The target is the bacterial protein YjdM, or possibly one domain of it: MSTLPPCPKCHSEFTYEDGGVYICPECAHEWSTQAAAPAETAERVYRDSAGNVLQDGDTVTVIKDLKLKGSAGVIKMGTKVKNIRLVDSDHDIDCKIDGLGAMSLKSEFVKKV

The starting binder is a nanobody, numbered sequentially along its chain: QVQLQESGGGLVQAGGSLRLSCAASRSLDDIEEMNWYRQPPGMQRELVATITRKGVLFYADSVKGRFTISRDRARNTVYLQMNSLKPEDTGVYYCNALVRITDSDDTVGYWGQGTQVTVSS

Structure prediction before any mutation:
Amino acid sequence: MSTLPPCPKCHSEFTYEDGGVYICPECAHEWSTQAAAPAETAERVYRDSAGNVLQDGDTVTVIKDLKLKGSAGVIKMGTKVKNIRLVDSDHDIDCKIDGLGAMSLKSEFVKKV
Amino acid sequence: QVQLQESGGGLVQAGGSLRLSCAASRSLDDIEEMNWYRQPPGMQRELVATITRKGVLFYADSVKGRFTISRDRARNTVYLQMNSLKPEDTGVYYCNALVRITDSDDTVGYWGQGTQVTVSS
Repeated sequence: MSTLPPCPKCHSEFTYEDGGVYICPECAHEWSTQAAAPAETAERVYRDSAGNVLQDGDTVTVIKDLKLKGSAGVIKMGTKVKNIRLVDSDHDIDCKIDGLGAMSLKSEFVKKV
Repeated sequence: QVQLQESGGGLVQAGGSLRLSCAASRSLDDIEEMNWYRQPPGMQRELVATITRKGVLFYADSVKGRFTISRDRARNTVYLQMNSLKPEDTGVYYCNALVRITDSDDTVGYWGQGTQVTVSS
């Protein structure tokens, strides 16, 4: 039985390696062995301020007061942020924070509950 | 906090024009960047245009020459003038504001609700 990752396109377990790439014989999909990171190939890994892996739907807390320029206020340390969504953008996390609305935060400002 | 309200979306035929508005609840001088994003049906949200606090502009390649971002500081409003619209421009358009964290180069983002733009052929 192969220890290689399953095909990210069709989920076949019959994948094989040839010349530094993985190849799926079922759908002919090819991808790089250097993208064979943890459990999810080609996906960015998001970590909180303490190095814990974050996932969509996690609850996190803000690790320090984020004092915003002008009169925009402060996001206080300990603010609980539920049901986060991880995004491949300038900020790591899309979320809603009660009283503040739809927001984006960097993952380095939070800690997984 | 910054609240953002988009308006000006709608249905338009290809080749037509629309102007989107994004009204901010805070002075634009307190906002490091105002951005327009769009989310086409079934696709990821993508950056369309940027205006920085200092007036530097950026446009995605797909909209250069057709879209113009601008602002009216007196009304705390940013605009996206969209000309020569194509069916590929269809999507929900979002206003985004980046606010600097004091004593940091980092920002926090605020998002509006989105306004639908539909370009028919």

All structures and effects on binding described here are computed predictions, not measured results.

Round 1 changes Ile101 to Val and Thr107 to Asn in the binder's CDR3 loop. Ile101 packs against the target's Leu66 and Phe109, while Thr107 hydrogen-bonds to the target's His91. Carrying these substitutions, the complex is predicted to be far less stable than the starting design, which remains the running best. No reliable bound structure emerges. Valine may fall short of the hydrophobic patch, or asparagine may present its polar atoms at the wrong angle.

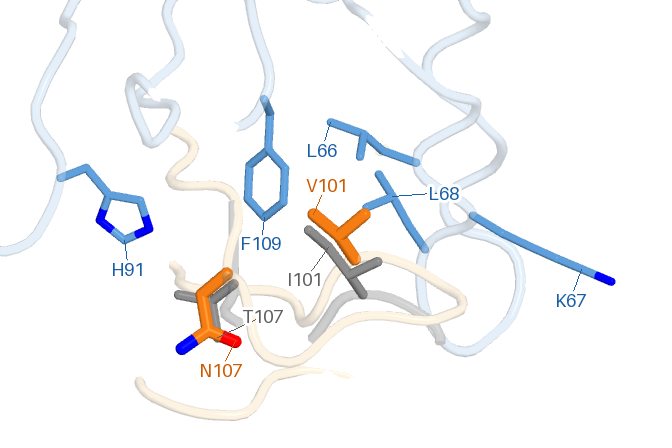
Ile101 to Val and Thr107 to Asn on the earlier pose near target Leu66, His91 and Phe109, with old side chains gray, new ones orange and target residues blue. Throughout, dashed lines are the polar contacts of just the one model drawn; only those that persist from model to model count as bonds in the text.

Round 2 changes Arg100 to His, Asp106 to Leu and Thr107 to Leu. Arg100 pairs backbone to backbone with the target's Lys69. Asp106 rests against the target's Phe109 and forms a salt bridge with its Lys106, though close to its like-charged Glu108. The binder bearing these substitutions is predicted to stick far worse than the running best, and its placement is uncertain. Leucine cannot replace the hydroxyl of Thr107, which offers one possible explanation among several.

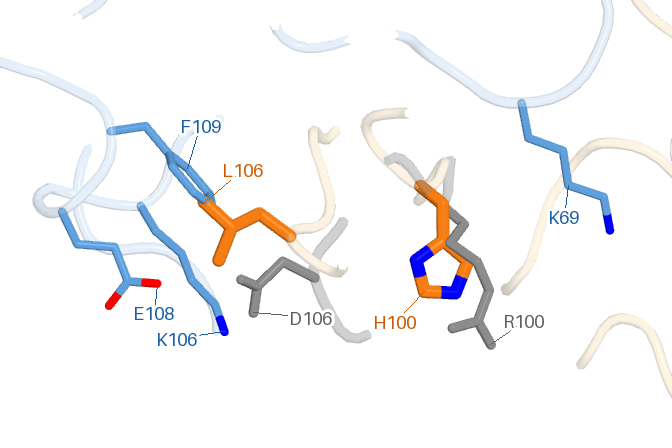
Asp106 to Leu and Arg100 to His on the earlier pose, beside target Lys69, Lys106, Glu108 and Phe109.

Round 3 changes Arg26 to Lys in CDR1, where arginine hydrogen-bonds to the target's Ser71, and the salt-bridging Asp106 to Gly. Where these substitutions are made, predicted affinity drops steeply, and no dependable pose is found. Lysine conserves the charge, so suspicion falls more on glycine, which leaves nothing to rest on the target's Phe109 and may loosen the loop.

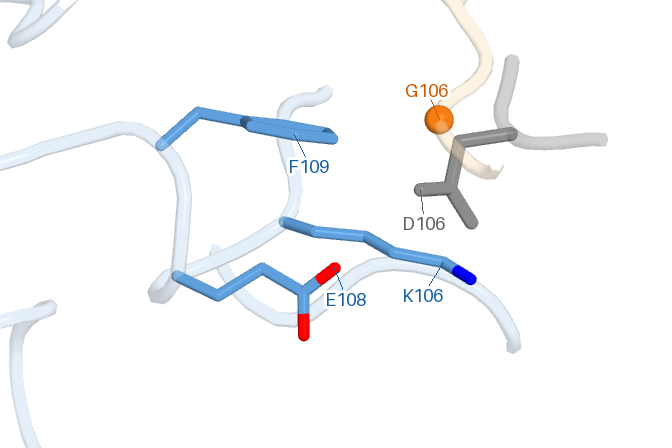
Asp106 to Gly on the earlier pose, beside target Lys106, Glu108 and Phe109.

Round 4 changes Arg100 to His, Ile101 to Tyr and Val108 to Pro. The first two sit at the target's Lys69 and its Leu66–Phe109 patch, and Val108 lies against its Leu68, Ile75 and Leu105. Once these substitutions are introduced, the nanobody becomes a much weaker binder in the prediction, with no settled position on the target. Tyrosine may crowd the patch, and proline may distort an extended stretch of backbone.

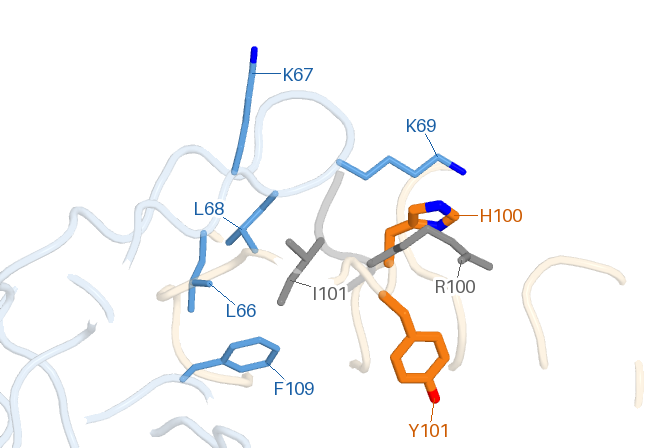
Ile101 to Tyr and Arg100 to His on the earlier pose, beside target Leu66, Lys69 and Phe109.

Round 5 changes Val99 to Ile and Thr102 to Val. Val99 only grazes the target's Leu68, Lys69 and Ala72, while Thr102 packs against the target's Lys67 and hydrogen-bonds to its backbone. The pair is predicted to strengthen binding, and the variant becomes the running best. Ile99 now packs against Leu68. Val102 gives up the side-chain hydrogen bond but keeps the backbone pairing, and touches both Lys67 and Leu68. Both new residues are branched at the beta carbon, which suits a strand, and the added nonpolar contact probably outweighs the lost bond.

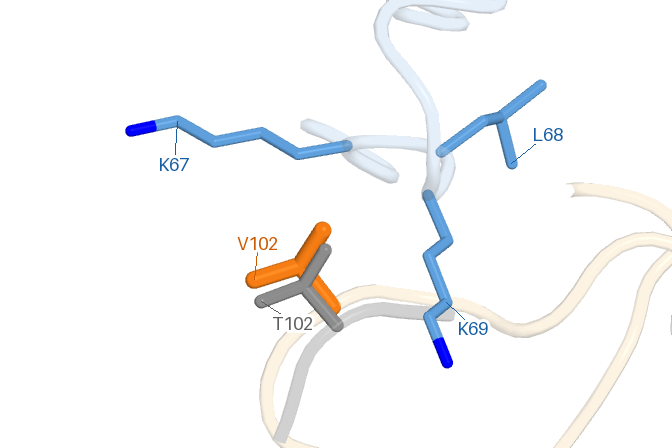
Thr102 to Val, with the old binder laid onto the new pose, beside target Lys67, Leu68 and Lys69.

Round 6 changes Asp30 to Gly, Ile31 to Val, Arg53 to Ser and Gly109 to His. Asp30 touches the target's Gly70, Ile31 has no lasting contact, and Arg53 in CDR2 sits near the target's like-charged Lys69. Gly109 pairs with the backbone of the target's Ser104. Swapping in all four is expected to give a stronger binder, and they are carried forward. His109 keeps the pairing, packs against the target's Asp90, His91 and Ser104, and hydrogen-bonds to Asp90. Gly30 only brushes Lys69, while Val31 and Ser53 stay clear. The new histidine contacts and relief of charge repulsion are both plausible contributors.

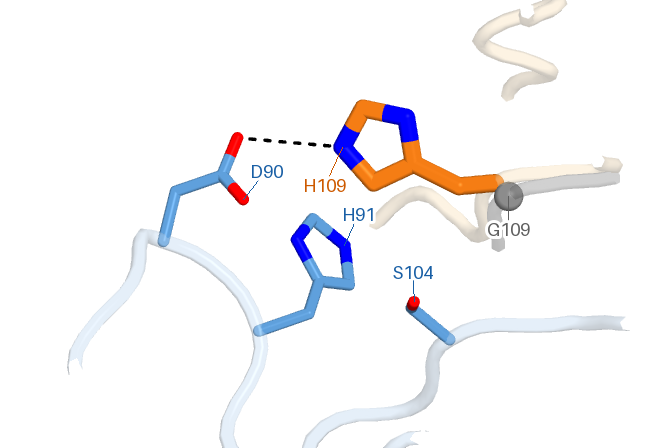
Gly109 to His, beside target Asp90, His91 and Ser104.

Round 7 changes Val102 to Ser and Thr107 to Ile. Val102 now lies against the target's Lys67 and Lys69, and Thr107 still bonds to His91. Carrying these substitutions, the modelled complex appears far less stable than the running best, and no trustworthy pose results. Serine offers little surface to the lysines' hydrocarbon stems, and isoleucine lacks threonine's hydroxyl, so either could be responsible.

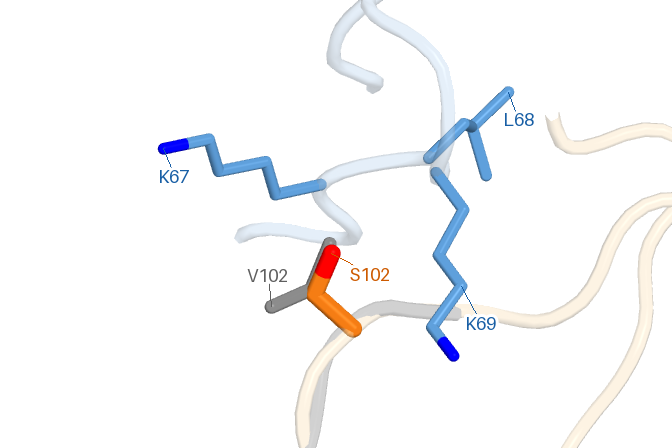
Val102 to Ser on the earlier pose, beside target Lys67, Leu68 and Lys69.

Round 8 changes Thr107, the partner of His91, to Ser, and Val108 to Leu. In the running best, Val108 packs against the target's Leu68, Met103 and Leu105. The binder bearing these substitutions is predicted to stick worse, and they are dropped. Both new residues keep their predecessors' contacts, though the binder's His109 and Tyr110 lose hydrogen bonds to the target's Asp90 and Ala72, respectively. The contacts do not clearly explain the decline, but losing beta branching at both positions may make the strand less well ordered.

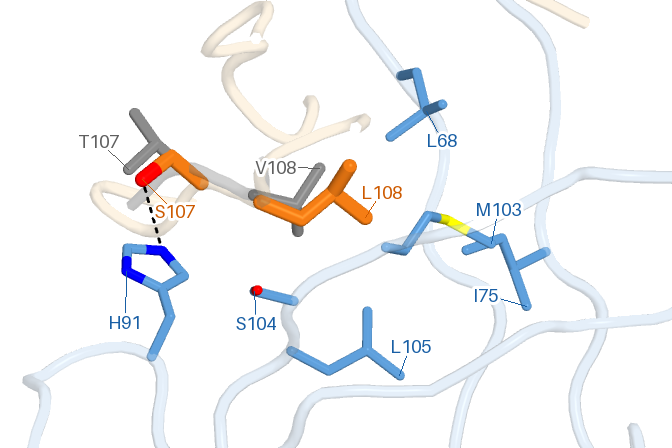
Val108 to Leu and Thr107 to Ser, with the old binder laid onto the new pose, beside target Leu68, His91, Met103 and Leu105.

Round 9 changes the binder's Ser104, which has no steady contact with the target, to Leu. Where this substitution is made, predicted affinity climbs, giving a new running best. Leu104 packs against the target's Phe109, and the binder's Asp106 now packs against the target's Lys106, although the His109 bond to Asp90 is lost. Here the gain belongs to a single substitution, probably because leucine covers more of an exposed aromatic ring.

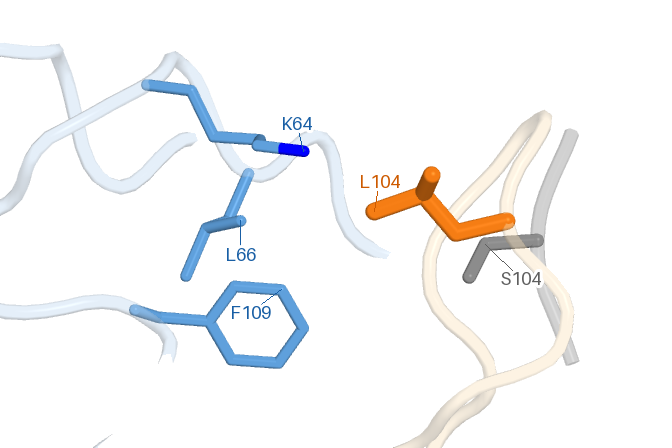
Ser104 to Leu, beside target Lys64, Leu66 and Phe109.

Round 10 changes Arg26 to Leu, Phe58 to Val and Tyr110 to Ser. Arg26 by now only skims the target's Gly70 and Ser71, Phe58 has no steady contact, and Tyr110 packs against the target's Leu100 and Met103. Once these substitutions are introduced, the nanobody becomes a tighter binder in the prediction, and all three are kept. Leu26 packs against the target's Ala72, which the binder's Gln1 and Val2 release. Val58 stays clear of the target, and Ser110 makes only glancing contact. Leucine's nonpolar fit may help, but the contacts do not explain why the tyrosine can be spared.

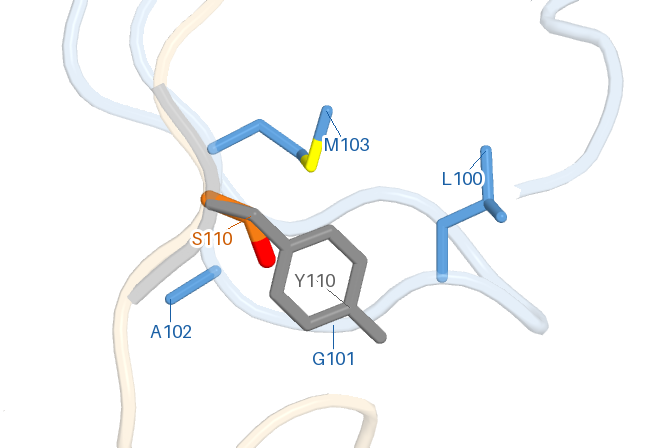
Tyr110 to Ser, beside target Leu100, Gly101, Ala102 and Met103.

Round 11 changes Ile99 to Asp, Asp106 to Trp, His109 to Met and Ser110 to Met. Ile99 packs against the target's Leu68 and Ala72, Asp106 against its Lys106 and Phe109, and His109 against its His91 and Ser104, while Ser110 hardly engages. The set is predicted to weaken binding greatly, leaving no credible pose. Burying aspartate against Leu68 would be costly, and tryptophan may be too bulky, but the effects cannot be separated.

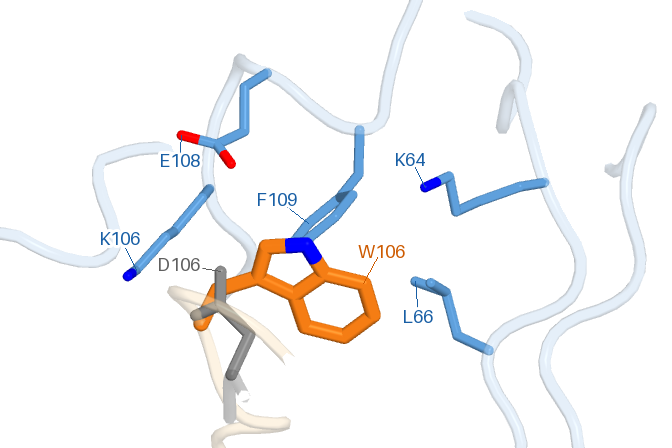
Asp106 to Trp on the earlier pose, beside target Lys106, Glu108 and Phe109.

Round 12 changes Leu98 to Phe, Leu104 to Arg, Asp106 to Ala and His109 to Asn. Leu98 brushes the target's His91, against which His109 packs, and both Leu104 and Asp106 touch the target's Phe109. Swapping in these residues is expected to leave a far weaker binder, and its position is unresolved. Arginine brings positive charge to a patch flanked by target lysines, and asparagine lacks histidine's ring; either may contribute.

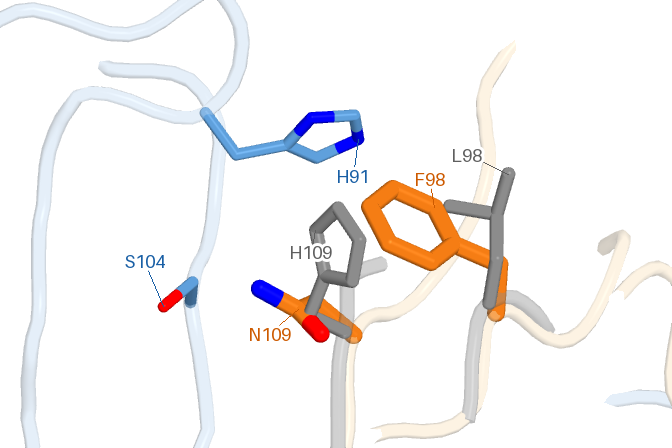
His109 to Asn and Leu98 to Phe on the earlier pose, beside target His91 and Ser104.

Round 13 changes Leu26 to Arg, Gly30 to Asp and His109 to Gly, restoring three starting residues. Leu26 touches the target's Ala72, Gly30 grazes its Lys69 and Gly70, and His109 lies against its His91 and Ser104. Carrying these substitutions, the modelled complex appears far less stable than the running best. Arg26 still reaches Ala72, Asp30 packs against Gly70, and the binder's Gln1 regains contacts. Gly109 keeps only the backbone pairing, which suggests that the histidine side chain matters, although it is not tested alone.

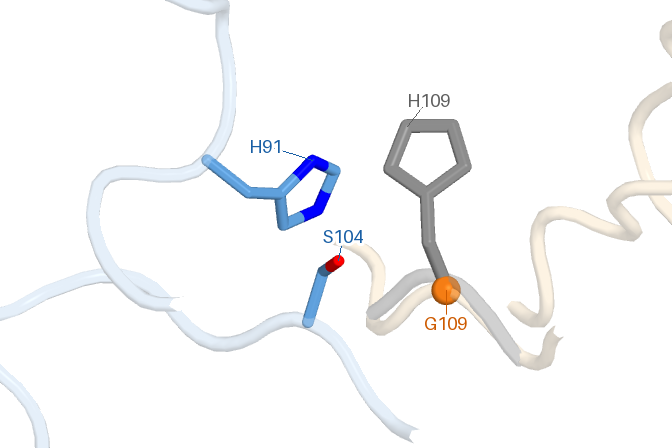
His109 to Gly, beside target His91 and Ser104.

Round 14 changes Ile99 to Thr and Leu104 to Tyr. Ile99 covers the target's Leu68 and Ala72, and Leu104 its Phe109. The binder bearing these substitutions is predicted to stick worse than the running best. Thr99 retains Leu68 but loses Ala72, and Tyr104 packs against the target's Lys64 instead of Phe109. Each gives up a hydrophobic contact, which probably accounts for the decline.

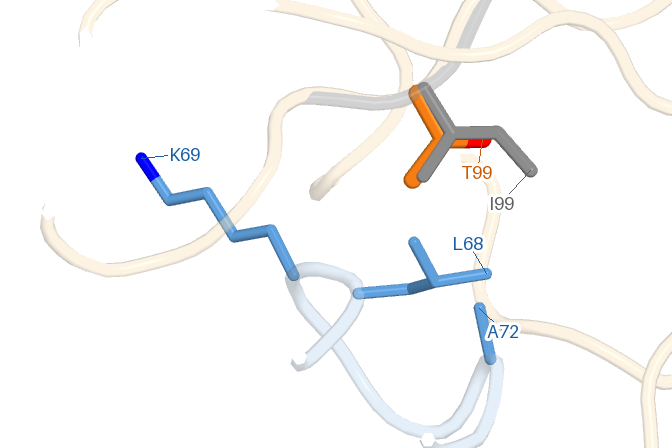
Ile99 to Thr, beside target Leu68, Lys69 and Ala72.

Round 15 changes Ile101 to Asp and His109 to Lys. Ile101 occupies the target's Leu66–Phe109 patch, and His109 adjoins its His91 and Ser104. Where these substitutions are made, predicted affinity falls sharply, and no convincing complex forms. A carboxylate is poorly suited to the nonpolar patch, and flexible lysine may not reproduce the packing of a ring.

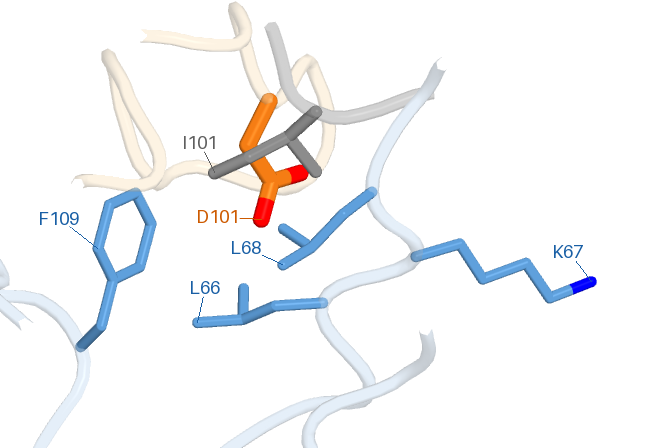
Ile101 to Asp on the earlier pose, beside target Leu66, Lys67, Leu68 and Phe109.

Round 16 changes Leu28 to Ile and Asp106 to Ser. Leu28 has no stable contact, while Asp106 touches the target's Phe109 and sits between attraction to its Lys106 and repulsion from its Glu108. Once these substitutions are introduced, the nanobody becomes a tighter binder in the prediction, and takes over as the running best. Ser106 keeps only the Phe109 contact, and Ile28 stays off the target. The binder's Gln3 gains a hydrogen bond to the backbone of the target's Ala72, and Ile99 now also packs against Lys69. The salt bridge thus appears dispensable, perhaps because repulsion had offset it, so its loss alone is unlikely to explain the earlier declines.

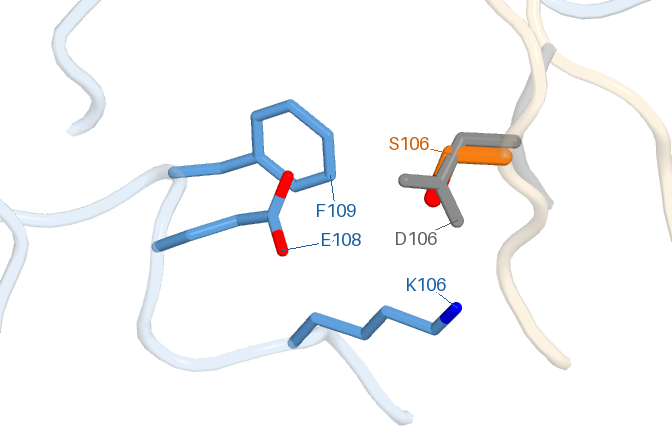
Asp106 to Ser, beside target Lys106, Glu108 and Phe109.

Round 17 changes Ile101 to Tyr, Thr107 to Pro and Ser110 to Gly. Ile101 and Thr107 still engage the target's Leu66–Phe109 patch and His91, respectively, and Ser110 lightly touches its Ala102 and Met103. The set is predicted to weaken binding greatly, with no reliable pose, and is discarded. Proline has neither a hydroxyl nor a backbone NH to offer His91, and tyrosine may again overfill the patch.

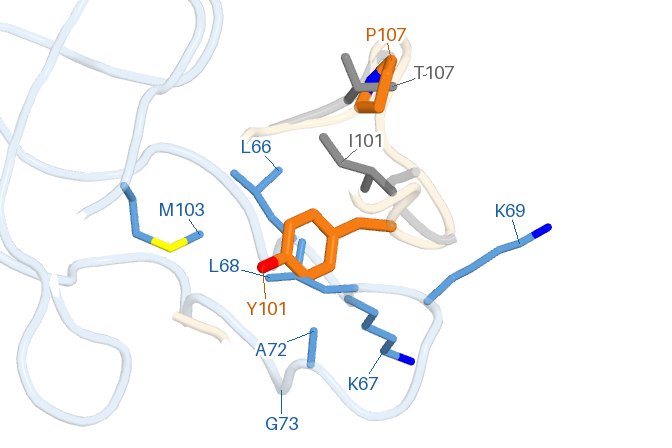
Ile101 to Tyr and Thr107 to Pro on the earlier pose, with target residues including Leu66, Lys67, Leu68 and Lys69.

The best design overall comes from round 16 and combines the substitutions of rounds 5, 6, 9, 10 and 16. Its interface is modelled with confidence, and it is predicted to bind far better than the start: QVQLQESGGGLVQAGGSLRLSCAASLSIDGVEEMNWYRQPPGMQRELVATITSKGVLVYADSVKGRFTISRDRARNTVYLQMNSLKPEDTGVYYCNALIRIVDLDSTVHSWGQGTQVTVSS

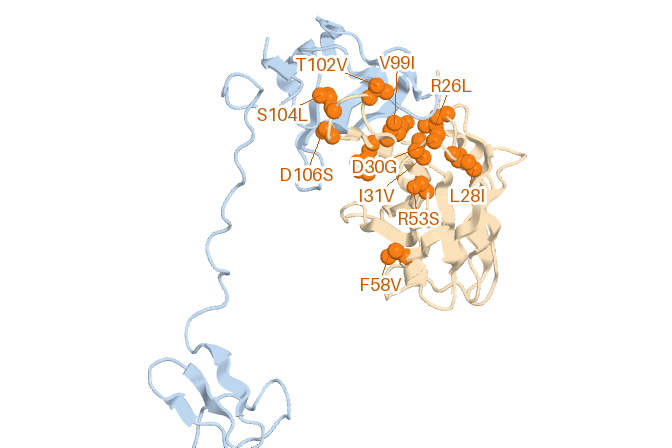
The final complex, with the target pale blue, the binder pale orange and side chains that differ from the start as orange spheres.

The predictions favor a binder whose CDR3 and adjoining framework pair with the target's backbone along two edges. Binder residues 100 and 102 meet the target's Lys69 and Lys67, while residues 109 and 111 meet its Ser104 and Ala102. Aliphatic side chains fill in around this pairing: Ile99 and Val108 on the target's Leu68, Val102 along its lysines, and Ile101 and Leu104 on its Phe109. Trp111 covers the target's Met103, and Leu26 its Ala72.

On the polar side, the predictions favor Thr107 and His109 beside the target's His91, a small uncharged serine at binder position 106, and the framework's Arg45 salt-bridged to the target's Asp94. They argue against charges on the hydrophobic patches, tyrosine at binder position 101 or 104, proline at 107 or 108, and replacing Ile101, Thr107 or His109. Since those changes all came in combinations, these cautions are inferences from recurring patterns and chemistry.